Target, a helix-turn-helix transcriptional regulator from Lactococcus: MNKVTDKEWQTATKELFEMDKDYREDWAFSEAKRELALNLNTARLEKGLTQQELADLSGKKRQNIGAIERENVNPSIKSLAEIAVAMNKKLVISFEDID

Starting design, an 81-residue minibinder: PSRERREALVRFFLKSEGIPEKYGLSDEEEEELIESMLELLEEIDFSSLEEVSNILYDFFKNHGIYVPKHKVKTNAYLFMQ

Modelled complex:
């Protein structure tokens, strides 16, 4: 049985990233959703809120909050700003170089 | 790629993406998923990375499993080598 290694996977990832624009764009989208989900979850837990409580405070459904934290949706900047204000937080967006 | 290689790639992908844990798959359910993927791979025309990637992406979606498209494409790329 041929074994697959992390290095083999990483090599394929690098090759695809360099040669395939759609790959780079989907990677970027997926990374952005992951960071959003982590930061929303962290901020919500810092405030001691359940998903339902945050939904109530922000005028959203619990399922919307859950979907963001599961990386299942592409929420609008407007929706994110409304959720941030409900937590007494400011939405901050920054751009960093890719290695 | 040999059937052994295809199986190794399928198992690696599911483990690295944490799919059995994320979706609470029993050992039996995991093996059923693996066999379904291997059966699908036997029917695929490996002439186009985009088509193989789309077929695999749709397979996961039809099983209620989310995997980012770029990761599915990496998996497909390895199947074609």
């Amino acid at each position: 049985m041929n074994k697959v290694t992390d290095k083999e996977w990483q090599t394929a990832t690098k090759e695809l990233f360099e040669m395939d624009k759609d790959y780079r764009e989907d990677w970027a989208f997926s990374e952005a959703k992951r960071e959003l989900a982590l930061n929303l979850n962290t901020a919500r837990l810092e405030k001691g809120l359940t998903q339902q409580e945050l939904a109530d405070l922000s005028g959203k459904k619990r399922q919307n909050i859950g979907a963001i934290e599961r990386e299942n949706v592409n929420p609008s900047i407007k929706s994110l700003a409304e959720i941030a204000v409900a937590m007494n937080k400011k939405l901050v967006i920054s751009f960093e170089d890719i290695d | 790629p040999s059937r052994e290689r295809r199986e190794a790639l399928v198992r690696f992908f599911l483990k690295s993406e944490g799919i059995p844990e994320k979706y609470g798959l029993s050992d039996e359910e995991e093996e059923e998923l693996i066999e379904s993927m291997l059966e699908l791979l036997e029917e695929i025309d490996f002439s186009s990375l985009e088509e193989v990637s789309n077929i695999l992406y749709d397979f996961f979606k039809n099983h209620g499993i989310y995997v980012p498209k770029h990761k599915v494409k990496t998996n497909a790329y390895l199947f074609m080598q």

The site ran from the target's N-terminal loop along a largely helical surface. The binder's helix 1 laid L9 and F12 against target V4 and paired R5 with target E8. Helix 5 set Y77 against target A12, L16 and M19, and H70 against target Y23, D26 and W27. Both helices touched target W9.

Every structure and every effect on binding here was computed, not measured. Each mutant was compared with its parent, the best design up to that point. Residues belong to the binder unless marked as the target's.

## Mutant 1

A8H/L9F/F12S/L78R was predicted to impair binding severely, and no reliable complex emerged. L78 had rested on target W9 and A12, a nonpolar spot that may suit a charged arginine poorly. But L9 and F12, both against target V4, changed too, so the cause remained open.

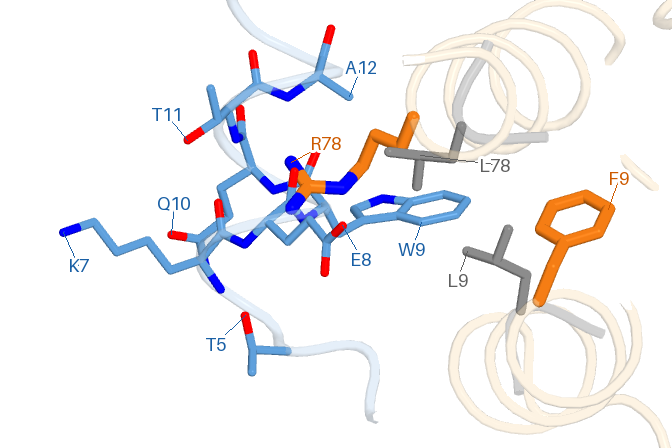
L78R and L9F laid onto the parent's pose near target E8, W9 and A12, with old side chains gray, new ones orange and target residues blue. Dashes in these pictures mark polar contacts in a single prediction; the description keeps to bonds found in a majority of the models.

## Mutant 2

S16R/K69R outperformed the parent in silico and replaced it. S16 had made no lasting contact, whereas the long arginine formed a salt bridge with target D6 and lay against target W9. R69 traded a backbone hydrogen bond to target D26 for packing, while H70 lost its hydrogen bonds there and P68 left target S30. R16 seemed the likelier contributor, though it was not tested alone.

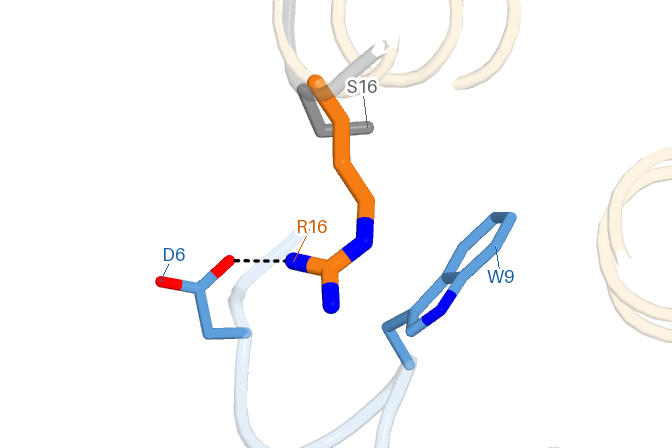
S16R beside target D6 and W9.

## Mutant 3

Predicted affinity was far lower for F13V/R16Y/T74M, which could not be placed with confidence. All three original residues had touched target W9. Tyrosine cannot reproduce arginine's salt bridge to target D6, and methionine may have been too long for position 74.

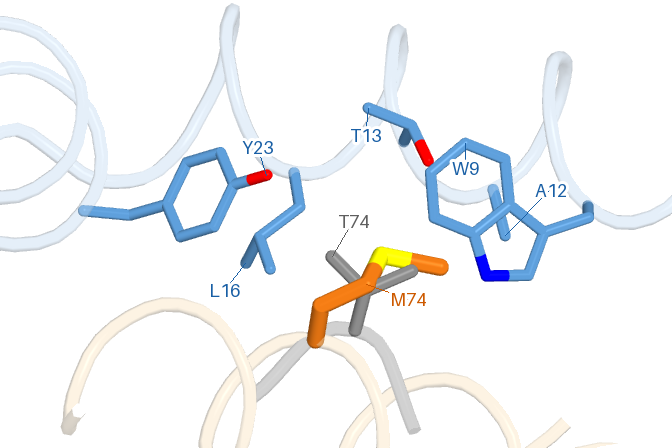
T74M among target W9, L16 and Y23.

## Mutant 4

R5N/L9V/F12L was predicted to destabilize the complex. The smaller V9 and L12 kept their predecessors' packing partners. Short, neutral N5, however, lost the salt bridge to target E8, and E4 lost a hydrogen bond to target N2. Those polar losses offered one plausible explanation.

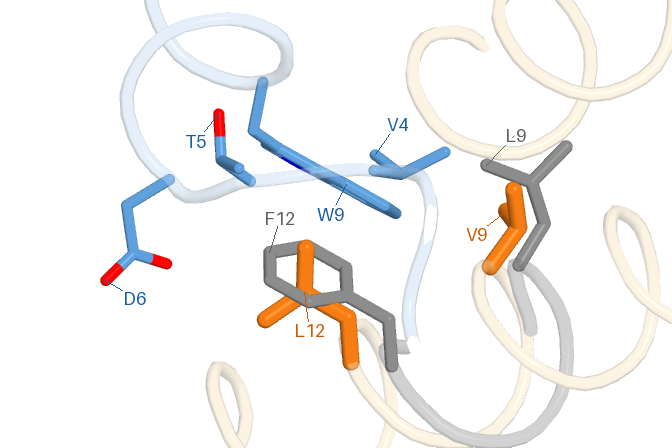
F12L and L9V near target V4, T5 and W9.

## Mutant 5

E4K/L9K/Y77L underperformed badly in silico, leaving no dependable pose. L9K put a charge where leucine had met the hydrophobic target V4. The other substitutions replaced E4 and Y77, hydrogen-bond partners of target N2 and E15 respectively, so any of the three could have mattered.

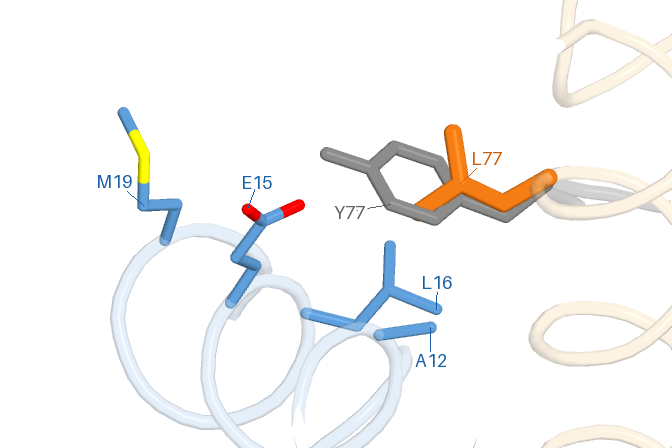
Y77L near target A12, E15, L16 and M19.

## Mutant 6

R16V/Y77L was predicted to weaken binding greatly. Valine lost arginine's hold on target D6 and W9. Leucine still met target A12 and L16, but gave up target M19 and the hydrogen bond to target E15. Both positions probably needed the reach and polar tip of the original side chain, and new packing by K73 and T74 did not compensate.

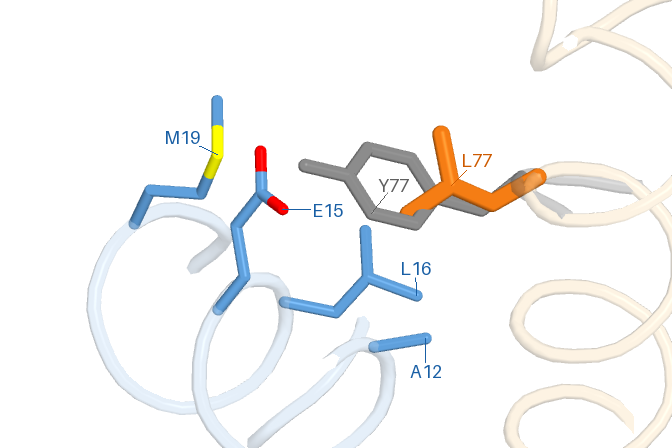
Y77L with target A12, E15, L16 and M19.

## Mutant 7

T74A/N75M left predicted affinity about level, and the parent stayed. A74 kept its contact with target W9, which M75 only grazed. Alanine has no hydroxyl to offer target Y23, so the hydrogen bond threonine had made there appeared dispensable.

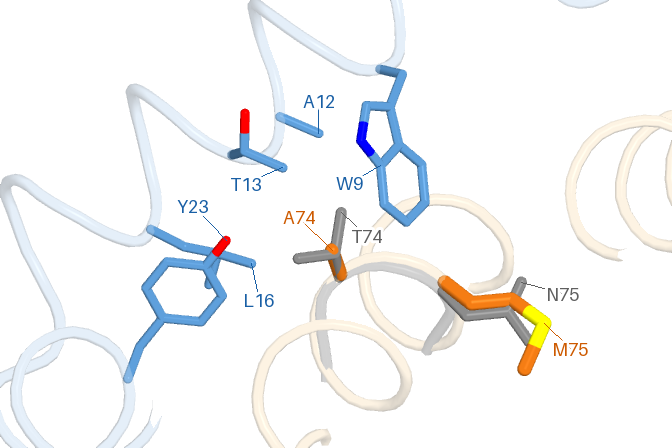
T74A and N75M near target W9 and Y23.

## Mutant 8

E17Y/Y77H was predicted to destabilize the complex strongly, and its binding geometry was uncertain. E17 had only brushed target W9, while Y77 had covered target A12, L16 and M19. A smaller, more polar histidine may have served that hydrophobic patch poorly, although harm from the bulky Y17 could not be excluded.

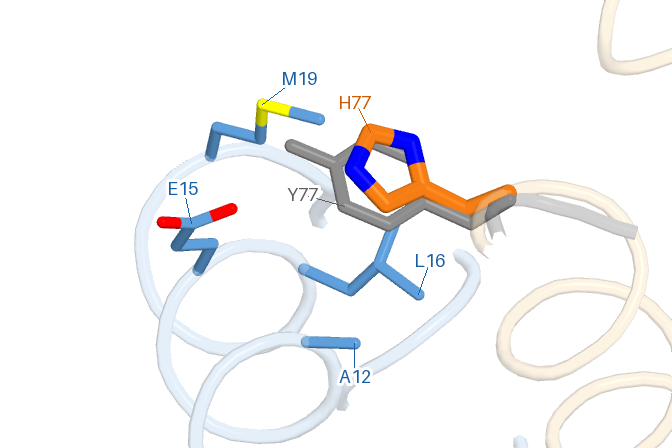
Y77H laid onto the parent's pose beside target A12, E15, L16 and M19.

## Mutant 9

L9I/F13V/H70W roughly matched the parent in silico and was not kept. I9 still met target V4, and the broad W70 ring added target W9 to histidine's partners. Meanwhile positions 13, 75 and 78 stopped packing against that tryptophan. Gains and losses may have cancelled.

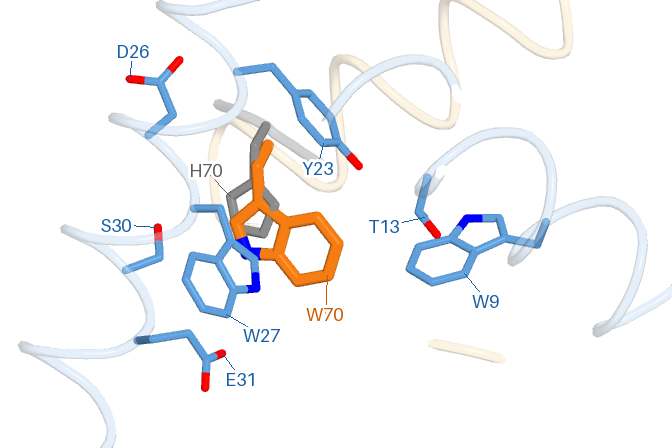
H70W among target W9, Y23, D26 and W27.

## Mutant 10

Predicted affinity was higher for A8S/D45P/Y66S/T74A, which became the parent. S8 hydrogen-bonded to the backbone of target V4, where alanine had hardly made contact. Loops often leave backbone groups free for such a partner, making this a plausible but unisolated source of the gain. P45 stayed off the interface, S66 skimmed target N72, and A74 again kept target W9 while giving up the bond to target Y23.

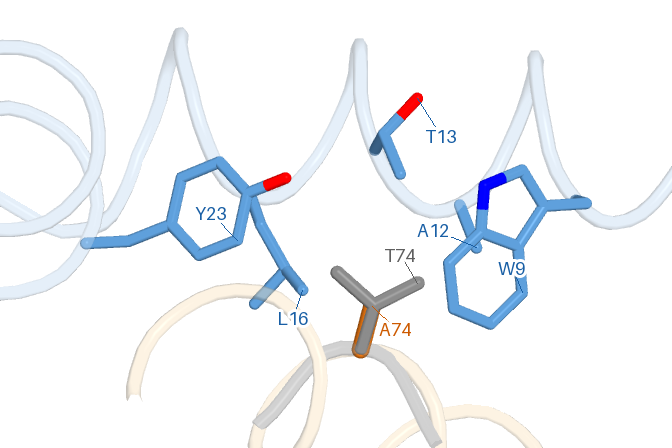
T74A near target W9, L16 and Y23.

## Mutant 11

F12L/Q81E was predicted to impair binding. Leucine retained target V4 and W9 but no longer covered target T5 and D6. At the C-terminus, E81 brought a negative charge close to target E15. Repulsion, packing lost with no polar bond in return, or both could have been responsible.

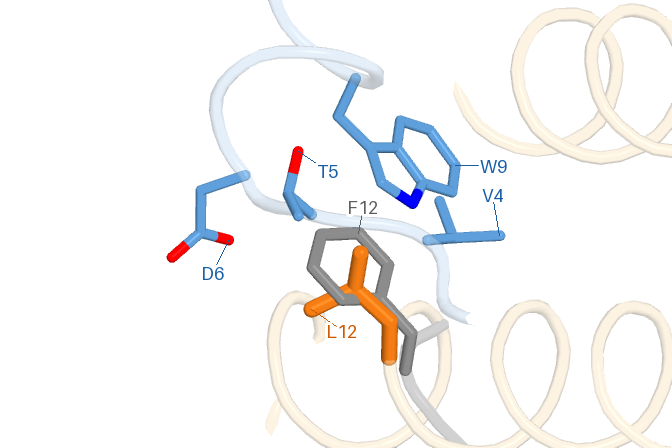
F12L beside target V4, T5, D6 and W9.

## Mutant 12

F12S/D27K/I34V made no appreciable difference to predicted binding and was set aside. Serine exchanged phenylalanine's broad packing for a hydrogen bond to target W9, perhaps a fair trade. R5, K73 and N75 gained packing, while E4 lost its hydrogen bond to target N2. K27 and V34, in helix 3, did not engage the target.

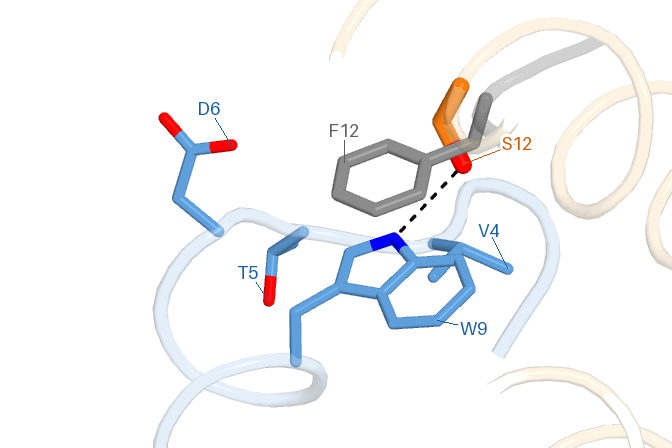
F12S near target V4, T5, D6 and W9.

## Mutant 13

L9I/R16K/A74I/Y77F underperformed in silico. I9 and K16 preserved the old contacts, including the salt bridge to target D6, and I74 added packing on target T13, L16 and Y23. F77 kept the ring contacts but lacked the hydroxyl that had bonded to target E15. That loss, or crowding at position 74, may have outweighed the added packing.

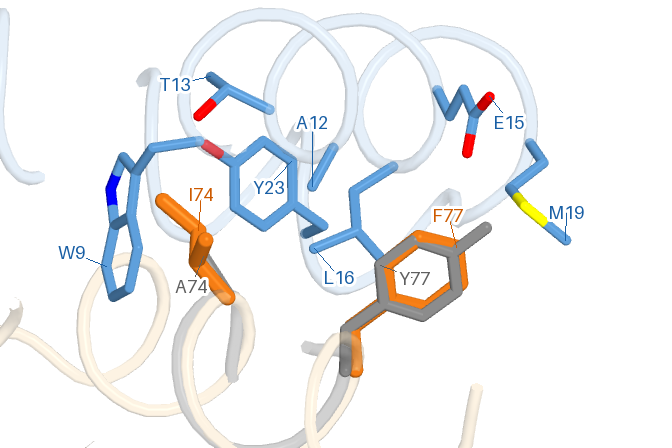
Y77F and A74I among target W9, E15, L16 and Y23.

## Mutant 14

With R5E/F12D/R16Q/H70S, predicted affinity fell steeply and no trustworthy pose remained. The mutant removed the arginines that had paired with target E8 and D6 and added acids near those same acidic residues, probably turning attraction into repulsion. It also removed the ring that had rested on target Y23 and W27.

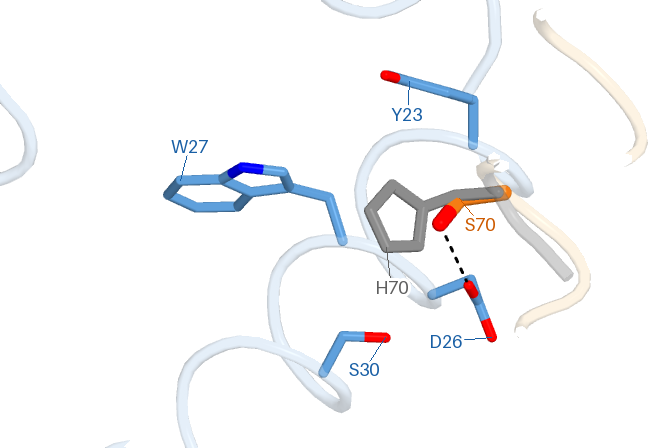
H70S near target Y23, D26, W27 and S30.

## Mutant 15

F12S/M37L/N75M was predicted to stabilize the complex and was carried forward. S12 again hydrogen-bonded to target W9, and now the flexible, nonpolar M75 lay against that ring, as did L9. L37 had no stable contact with the target. F12S and N75M had each appeared in a neutral mutant, so the benefit may have depended on their pairing, on the parent, or on M37L acting within the binder.

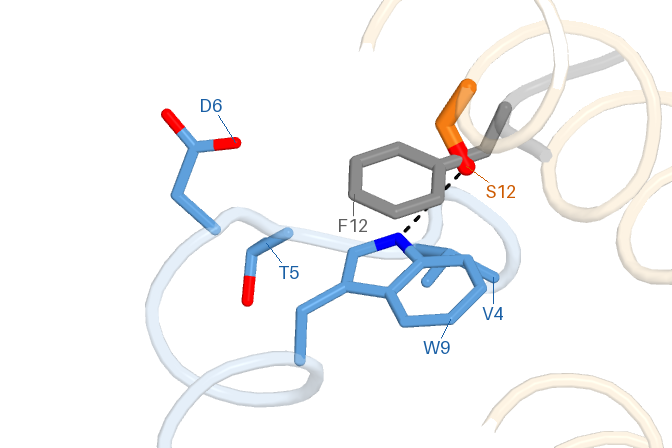
F12S with target V4, T5, D6 and W9.

## Mutant 16

E4K/L9T/L49Q fell far behind the parent in silico. The smaller, more polar T9 kept target W9 but lost target V4, and K4 only grazed target N2. Position 49 was peripheral before and after. A looser grip on the target's N-terminal loop may have contributed, but these modest contact changes did not fully explain so large a drop.

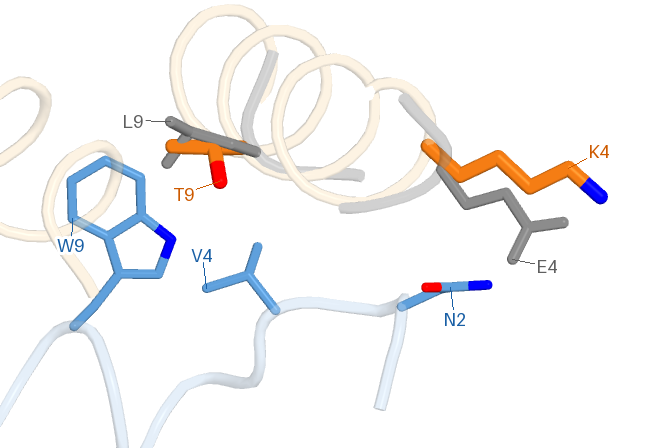
L9T and E4K near target N2, V4 and W9.

## Mutant 17

Predicted affinity was essentially unchanged by A74T/L78I, so the parent was retained. Threonine restored the hydrogen bond to target Y23 and added packing on target A12 and L16. I78 kept target W9 and A12 while swapping target E8 for V4. The extra contacts brought no evident net benefit.

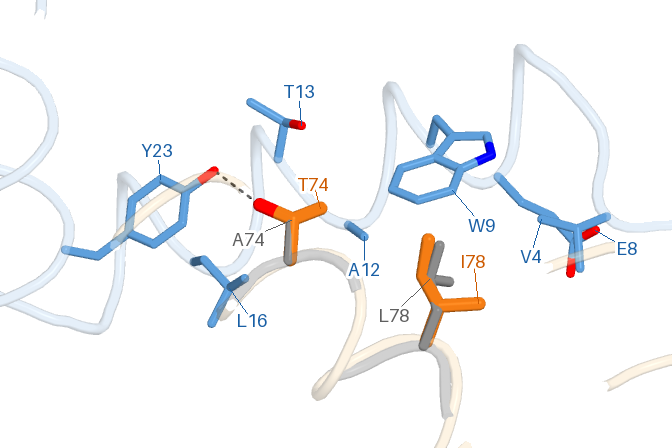
L78I and A74T among target V4, W9, A12 and Y23.

## The final design

Mutant 15 was the best overall, with predicted binding far better than that of the starting design. It carried A8S/F12S/S16R/M37L/D45P/Y66S/K69R/T74A/N75M, and its interface was modelled with confidence.

Final sequence: PSRERRESLVRSFLKREGIPEKYGLSDEEEEELIESLLELLEEIPFSSLEEVSNILYDFFKNHGISVPRHKVKAMAYLFMQ

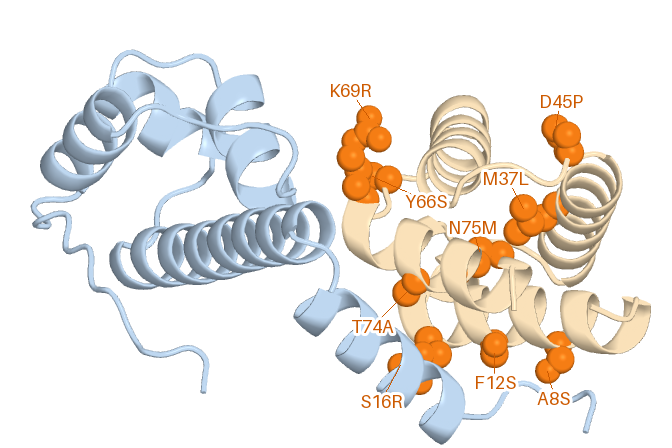
The whole final complex, with the target pale blue, the binder pale orange and side chains that differ from the start as orange spheres.

## What this target wants

The predictions favor a binder that surrounds target W9. In the final design, L9, F13, R16, A74, M75 and L78 packed around it, and S12 supplied a hydrogen bond. They also favor long, positive side chains facing the target's acids: R5 for target E8, R16 for target D6 and K73 for target D20.

Along the target's N-terminal loop, the preferred pattern is a small hydrogen-bonding residue at position 8 and an aliphatic one, such as leucine, at 9. On helix 5, it is tyrosine at 77, whose ring covers target A12, L16 and M19 while its hydroxyl reaches target E15. Every mutant that replaced it had lower predicted affinity. Position 70 accommodates a histidine or tryptophan ring against target Y23 and W27, and alanine or threonine suffices at 74.

The predictions argue against charged or polar residues at 9, a charge at 78, losing the positive charges at 5 and 16, bulk at 74, and new acids near target D6, E8 or E15. Because the substitutions always came in groups, each of these preferences remains an inference.